Client: The target is a ferrous iron transporter FeoA-like domain-containing protein from Blastopirellula.

Target sequence: MMPLDMLPIGQSAEIAEVLGDQNDVKRLAEMGLSAGVVVQVVQQGSPCIVRVAGSTLCFRECDHLQIFVQPVASVA

Starting antibody Fv: VH: EVQLQQSGAELVRPGALVKLSCKASGFTITDSAIHWVKQRPEQGLELIGWINSALGITIYDPKFQDKASITADTSSNTAYLQLSSLTSEDTAVYYCAREGEDLNFYWGQGTTLTVSS VL: DIKMTQSPSSMSASLGESVTITCKASRDEDSLVSWYQQKPWKSPKTLIYYVSSLADGVPSRFSGSGSGQDYSLTISSLESDDTATYYCLQLLDGEYTFGSGTKLELK

A model of the two together, with the target as the first chain:
Amino acid sequence: MMPLDMLPIGQSAEIAEVLGDQNDVKRLAEMGLSAGVVVQVVQQGSPCIVRVAGSTLCFRECDHLQIFVQPVASVA
Amino acid sequence: EVQLQQSGAELVRPGALVKLSCKASGFTITDSAIHWVKQRPEQGLELIGWINSALGITIYDPKFQDKASITADTSSNTAYLQLSSLTSEDTAVYYCAREGEDLNFYWGQGTTLTVSS
Amino acid sequence: DIKMTQSPSSMSASLGESVTITCKASRDEDSLVSWYQQKPWKSPKTLIYYVSSLADGVPSRFSGSGSGQDYSLTISSLESDDTATYYCLQLLDGEYTFGSGTKLELK
């Protein structure tokens, strides 16, 4: 499990945890960023741009949030 | 091939409700966000909102939150736009569009809605 | 709140000329910008995505550039088939915002 901001551009991972103020966590979940969701990094920094289940989303990492990810299971 | 087939033209009265459809082929609607876009005669494109049915998320532009309802039926691979309390301002062509990778959009052919008394 | 200011709203140009269409974002931050062509009675068609990447099947005489608030679409060596309305689209904070459009007519 690692911070999302350390994931290389183009890499995909599954969101394991979203930590922060309750309102910020709710805002991200309303945009589709919640535990169990696979994200792919398009751009790191400010803003961070990711793809989520075919949608492109952006957000600022300094918005009182810590997003942790884990490897996506490989298809055999 | 990726295709979005939209329902046929509608002629409705003010105050009515209409439901427009957008059937996907060549992909599953859980693979991509589906966007709805309004274009009034001789006007530009306006985003109504979008749905990500894999996540169960629907996002609306604030101008359309009390006008539009976007849904999807994964068993029929179809997205829907419902418009309520219709007025002449709702007369427009309505497009659905699939968001591809890298923001490359695949557009349906459009549905003309005419609201007339 | 987020707005893309597109200019000009219309223009006329001759075959073989080069024209530039601009969109100005309301926020001074890099964003994802794409460009679309729409011919009368037709659905929009993607020309440029990720600011400068050419969509499949689009001639190389179309090019996109920009950063921060300022983005442009350039069409070199205009052909009669380029008569259309052109739109920019910005993604910012999960929201998509279209520019107002630029109608291009050939003389």

Consultant: All structures and binding changes here are a model's predictions, not experimental observations.

Client: Numbering each chain sequentially, what about HC D102->L / LC E29->F? The aspartate grazes target R51, and the glutamate forms a salt bridge with target R60.

Consultant: This variant ranks higher and becomes the reference. HC L102 packs against target V42, and LC F29 against target R60. HC E101 takes over the salt bridge to target R51 from HC E99, and LC Y50 gains a hydrogen bond to target Q43. Added nonpolar contact may help, but neither mutation can be credited alone.

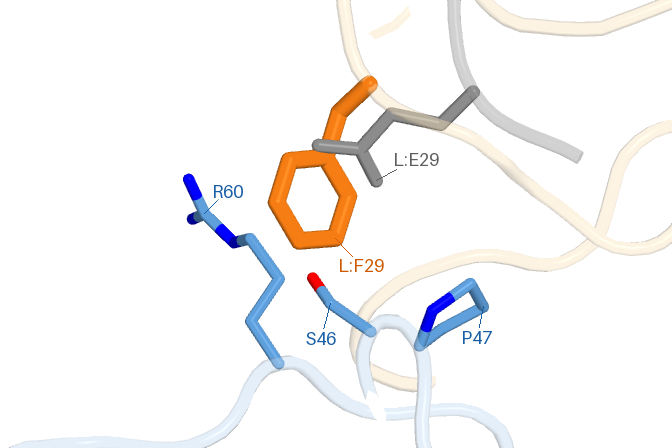
LC E29->F near target S46, P47 and R60, with the old side chain gray, the new orange and target residues blue. Here and below, any dashes link polar atoms that lie close in one sampled model; the text goes by what most predictions agree on, which may be fewer bonds.

Client: And HC I57->V / LC S31->G / LC S53->K / LC D93->Y? The isoleucine brushes target A29 through G32, LC S31 skims target P47, and LC S53 has no steady contact. The aspartate bonds to target R60, including a salt bridge, and pairs backbones with target C58.

Consultant: The modelled interface improves, so all four carry forward. LC Y93 keeps the backbone pairing and lies against target R27 and F59, while HC V57 settles on target M31. The glycine and lysine contribute little contact. Better packing plausibly outweighs the salt bridges lost at LC 93 and HC E101.

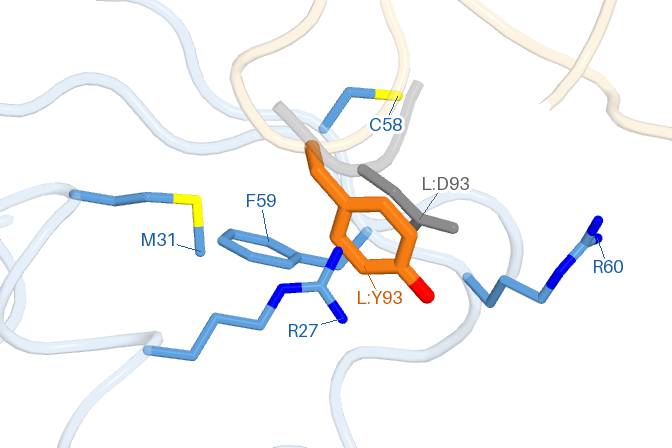
LC D93->Y with target R27, M31, C58, F59 and R60.

Client: HC L55 rests on target V37, V52 and A53. What does HC L55->Y do?

Consultant: Predicted affinity falls. Tyrosine keeps those contacts and adds a hydrogen bond to the backbone of target V38, so the contacts don't explain it. Perhaps this small nonpolar patch suits leucine better than a bulky ring.

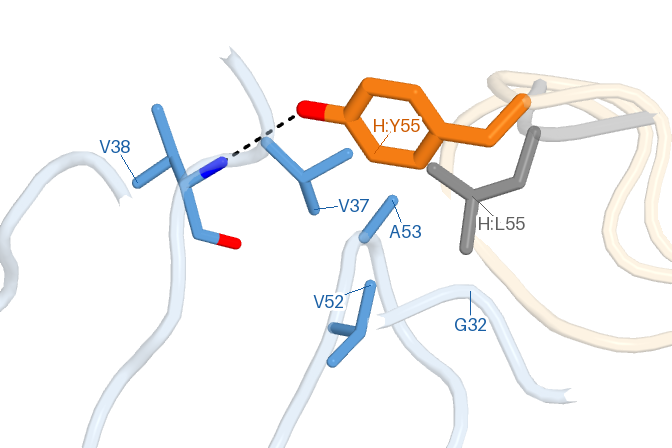
HC L55->Y with target G32, V37, V38, V52 and A53.

Client: How about LC L91->P / LC Y93->A? The leucine touches target T56 and C58; the tyrosine covers target R27 and F59.

Consultant: It ranks about level, and the reference stays. Proline retains target C58, while alanine still touches target F59 and pairs backbones with target C58. That suggests the backbone bond matters more than the ring.

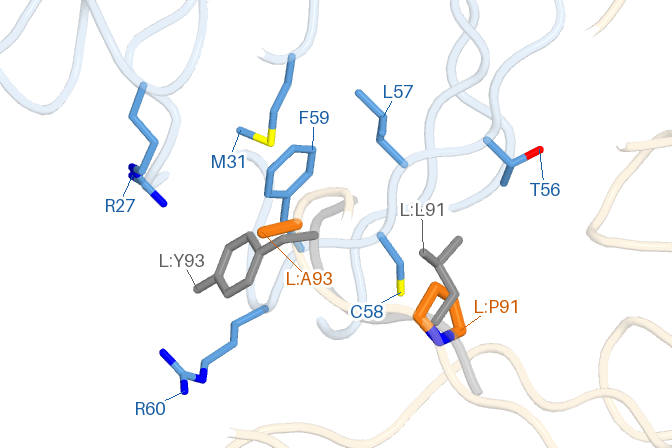
LC L91->P / LC Y93->A with target R27, M31 and T56 through R60.

Client: Consider HC E99->D / LC D28->N / LC L32->R / LC L91->M. The glutamate meets target R51, S55 and T56, and the aspartate's backbone bonds to target R60. The leucines touch target I49 and target T56 and C58, respectively.

Consultant: This is a far poorer predicted binder. The shorter HC D99 keeps the target R51 salt bridge but loses target S55 and the bond to target T56's backbone. LC N28 only grazes target R60, LC R32 puts charge against nonpolar target I49, and LC M91 adds target L57. Lost reach or misplaced charge could be responsible.

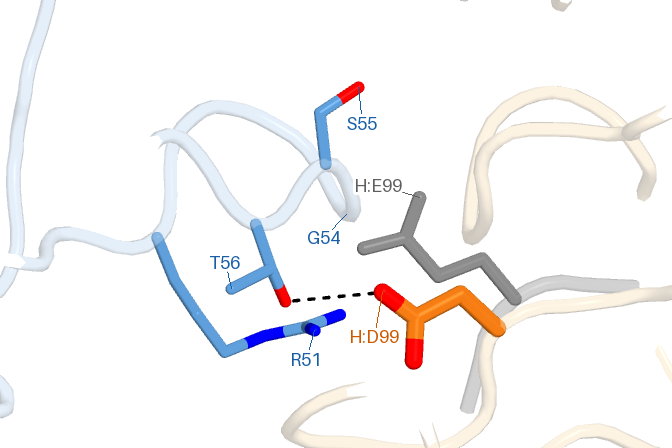
HC E99->D with target R51, G54, S55 and T56.

Client: What of HC T30->S / HC A33->S / HC N52->G / HC L55->F? The threonine skims target A53, and the alanine pairs backbones with target G54. The asparagine hydrogen-bonds to target V52, A53 and S55, beside the leucine's nonpolar patch.

Consultant: The predicted effect is strongly negative. No reliable pose emerges, so new contacts are unknown. Removing the asparagine's hydrogen bonds is one plausible cause among the four mutations.

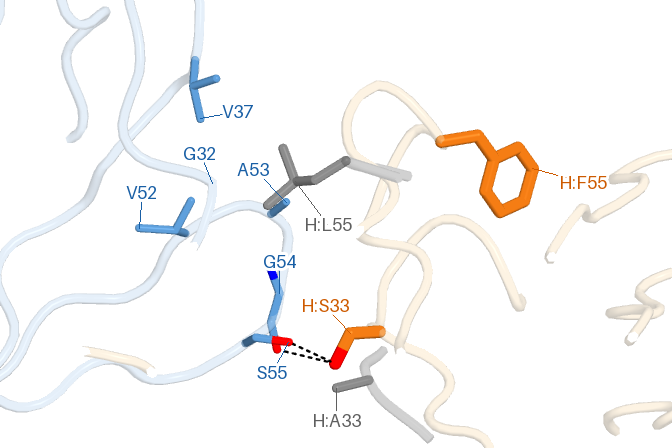
HC A33->S / HC L55->F with target G32, V37 and V52 through S55.

Client: And LC G31->S / LC L92->D, where glycine skims target P47 and leucine touches target C58?

Consultant: Predicted affinity is essentially unchanged. The serine has no steady partner. The aspartate forms a salt bridge with target R60, but LC D28 loses its bond to that arginine, possibly an even trade.

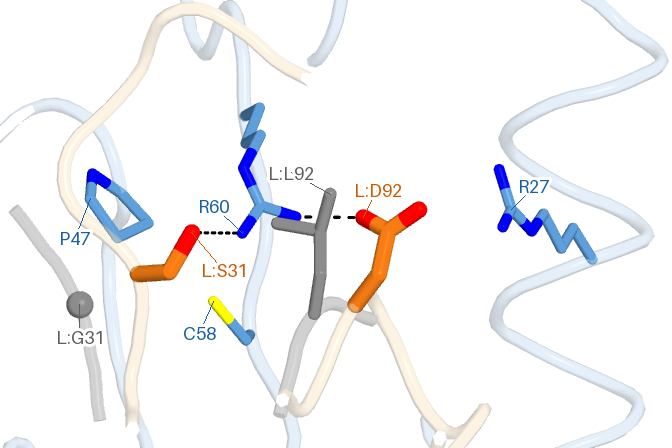
LC G31->S / LC L92->D with target R27, P47, C58 and R60.

Client: LC R27 sits near target R60, positive beside positive. What about LC R27->E?

Consultant: The predicted effect is neutral. A salt bridge replaces the repulsion, while LC D28 again loses its bond. Charge pairing here may be worth little, perhaps because water competes for it.

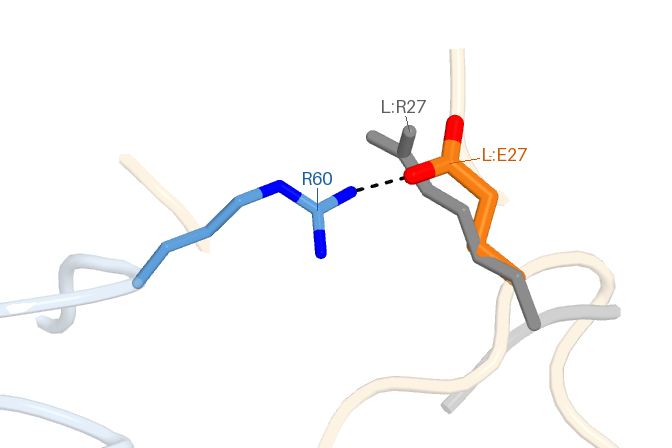
LC R27->E with target R60.

Client: How does LC D30->T / LC L91->M / LC L92->N / LC Y93->I fare? The aspartate brushes target S46 and P47, both leucines touch target C58, and the tyrosine covers target R27 and F59.

Consultant: It ranks lower. Threonine packs against target P47 and methionine adds target L57, but asparagine makes only glancing contact. Isoleucine shifts to target M31, keeping the backbone bond. Weaker packing around target C58 and F59 may contribute, as may HC A33 losing its contact with target S55.

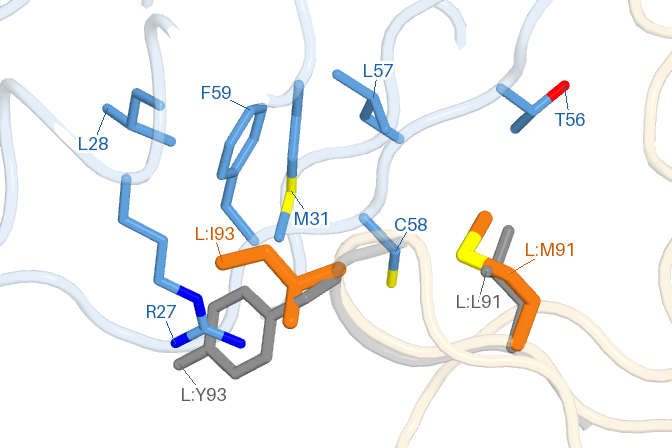
LC L91->M / LC Y93->I with target R27, L28, M31 and T56 through F59.

Client: What about HC N52->H / LC Y93->H? These replace the asparagine bonded to target V52, A53 and S55, and the tyrosine on target R27 and F59.

Consultant: Predicted affinity falls sharply, and the complex cannot be modelled with confidence. Since LC 93 tolerated alanine earlier, I suspect HC 52, where histidine may not fit the asparagine's bonding geometry.

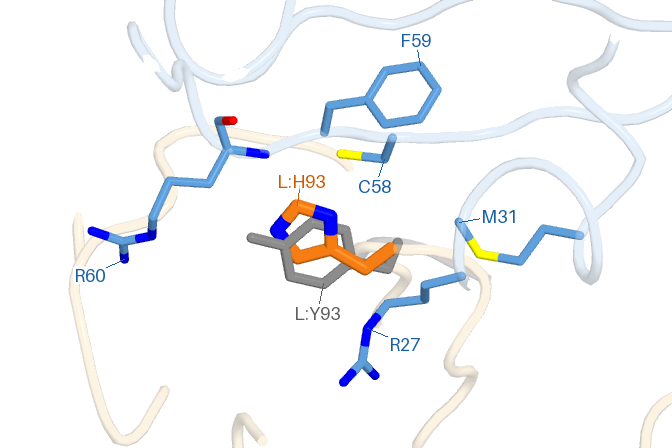
LC Y93->H with target R27, M31, C58, F59 and R60.

Client: And HC N52->G / LC R27->K, changing that same asparagine and the arginine near target R60?

Consultant: The modelled interface deteriorates greatly. Neither new residue holds a steady contact. Lysine preserves a charge whose reversal made little difference, so the asparagine's missing hydrogen bonds are the likelier cause.

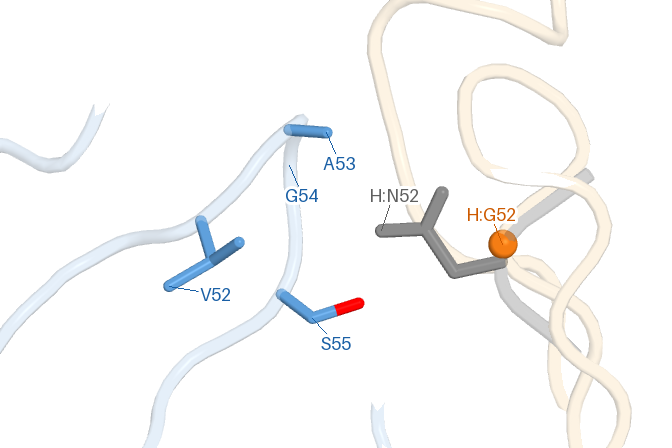
HC N52->G with target V52, A53, G54 and S55.

Client: Take HC S32->Y / LC Y93->F. The serine grazes target G54; the tyrosine lies on target R27 and F59.

Consultant: It ranks alongside the reference. HC Y32 still only grazes its neighbor, and phenylalanine reproduces the old tyrosine's contacts, suggesting the hydroxyl is dispensable.

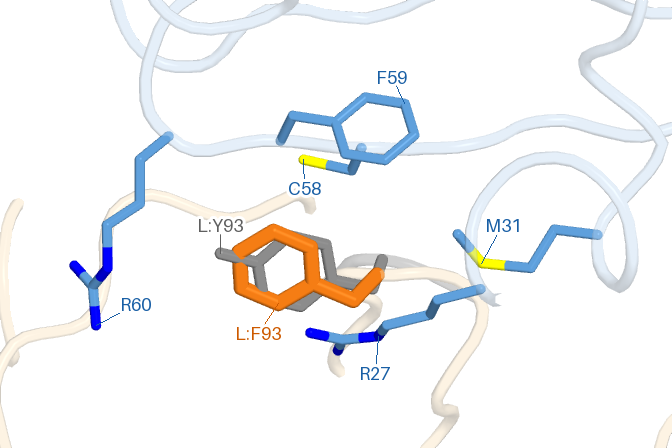
LC Y93->F with target R27, M31, C58, F59 and R60.

Client: What about LC D30->E / LC G31->S? Both lightly touch target P47, and the aspartate also brushes target S46.

Consultant: Predicted affinity holds steady. The longer glutamate packs against both residues, while serine stays marginal. At target R60, LC F29 regains contact and LC D28 loses its bond. These shifts may cancel.

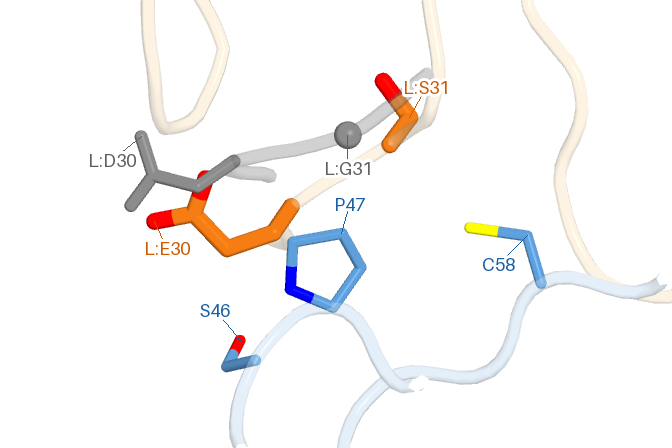
LC D30->E / LC G31->S with target S46, P47 and C58.

Client: And HC A33->H / HC W50->Y / HC L102->T / LC D28->Y? In order, the old residues contact target G54 and S55, target S55 and L57, target V42, and target R60.

Consultant: It ranks far lower, without a dependable pose. Histidine might crowd the backbone pairing with target G54, while tyrosine at HC 50 and threonine at HC 102 offer less nonpolar surface. Their effects cannot be separated.

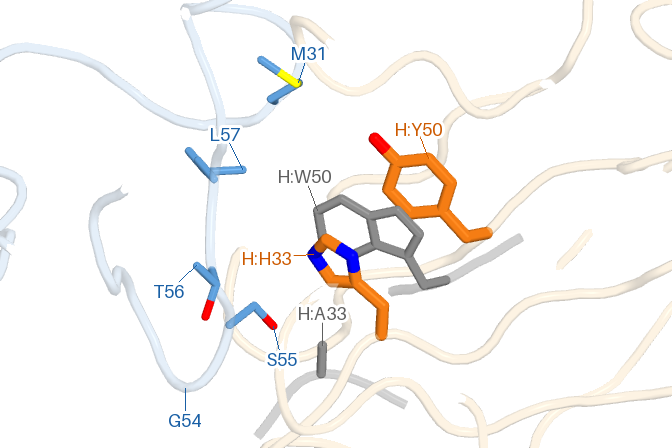
HC A33->H / HC W50->Y with target M31 and G54 through L57.

Client: How about LC L32->Y / LC Y93->L? The leucine sits on target I49, the tyrosine on target R27 and F59.

Consultant: That gives a poorer predicted binder. LC Y32 adds target T56; LC L93 loses target R27 but keeps target F59 and the backbone bond. Alanine lost that same contact without evident cost, so bulk at LC 32 is a reasonable suspect.

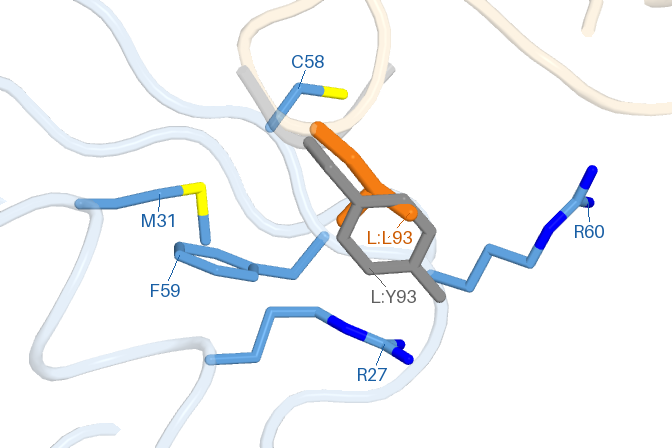
LC Y93->L with target R27, M31, C58, F59 and R60.

Client: What does LC D30->Y do, given the aspartate's light touch on target S46 and P47?

Consultant: Predicted affinity rises, making this the reference. The tyrosine merely skims target P47, so direct contacts don't explain the gain.

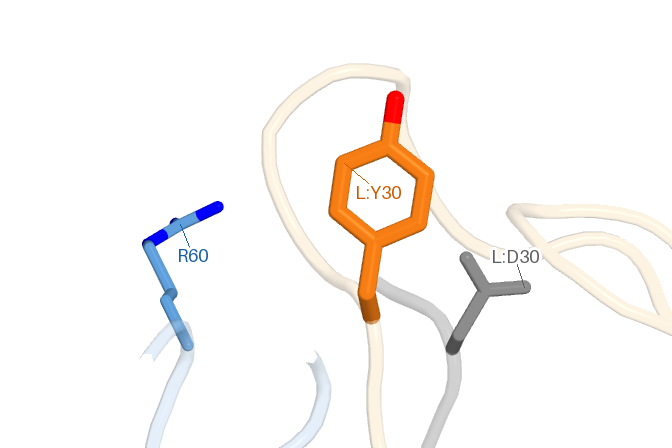
LC D30->Y with target R60, the old binder superimposed on the new pose.

Client: Which design is best overall?

Consultant: That one. It ranks far higher than the start, with moderate confidence in its modelled interface. It carries HC I57->V / HC D102->L / LC E29->F / LC D30->Y / LC S31->G / LC S53->K / LC D93->Y.

Final sequence: VH: EVQLQQSGAELVRPGALVKLSCKASGFTITDSAIHWVKQRPEQGLELIGWINSALGVTIYDPKFQDKASITADTSSNTAYLQLSSLTSEDTAVYYCAREGELLNFYWGQGTTLTVSS VL: DIKMTQSPSSMSASLGESVTITCKASRDFYGLVSWYQQKPWKSPKTLIYYVSKLADGVPSRFSGSGSGQDYSLTISSLESDDTATYYCLQLLYGEYTFGSGTKLELK

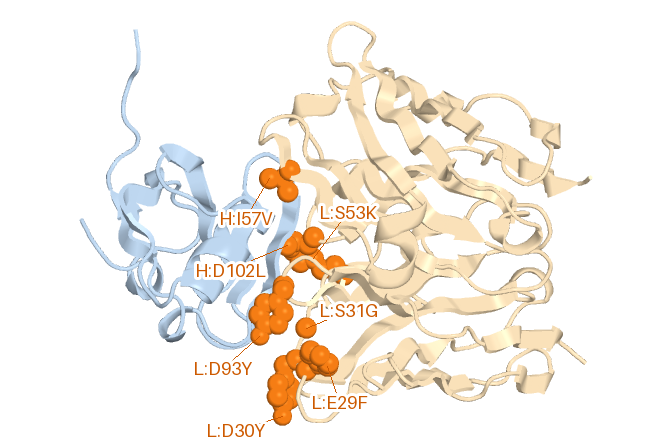
The whole final complex, target pale blue and binder pale orange, with side chains that differ from the start as orange spheres.

Client: What does this target want from a binder?

Consultant: The predictions favor a close fit along target R51 through F59. Keep a small HC A33 pairing backbones with target G54, asparagine at HC 52 for target V52, A53 and S55, and glutamate at HC 99 to reach target R51 and T56. LC 93 should pair backbones with target C58; tyrosine or phenylalanine suits it, though a ring appears optional.

Around that core, they favor nonpolar packing: HC W50 on target L57, HC L55 on target V37 and V52, HC V57 on target M31, HC L102 on target V42, and LC L32 on target I49. Tyrosine is preferred at LC 30, for unclear reasons.

Avoid tyrosine at HC 55. Replacing HC N52 looks especially risky, and changing HC A33, HC W50, HC E99 or LC L32 is doubtful, though that evidence comes only from combined mutations. Extra salt bridges to target R60 bring no predicted gain.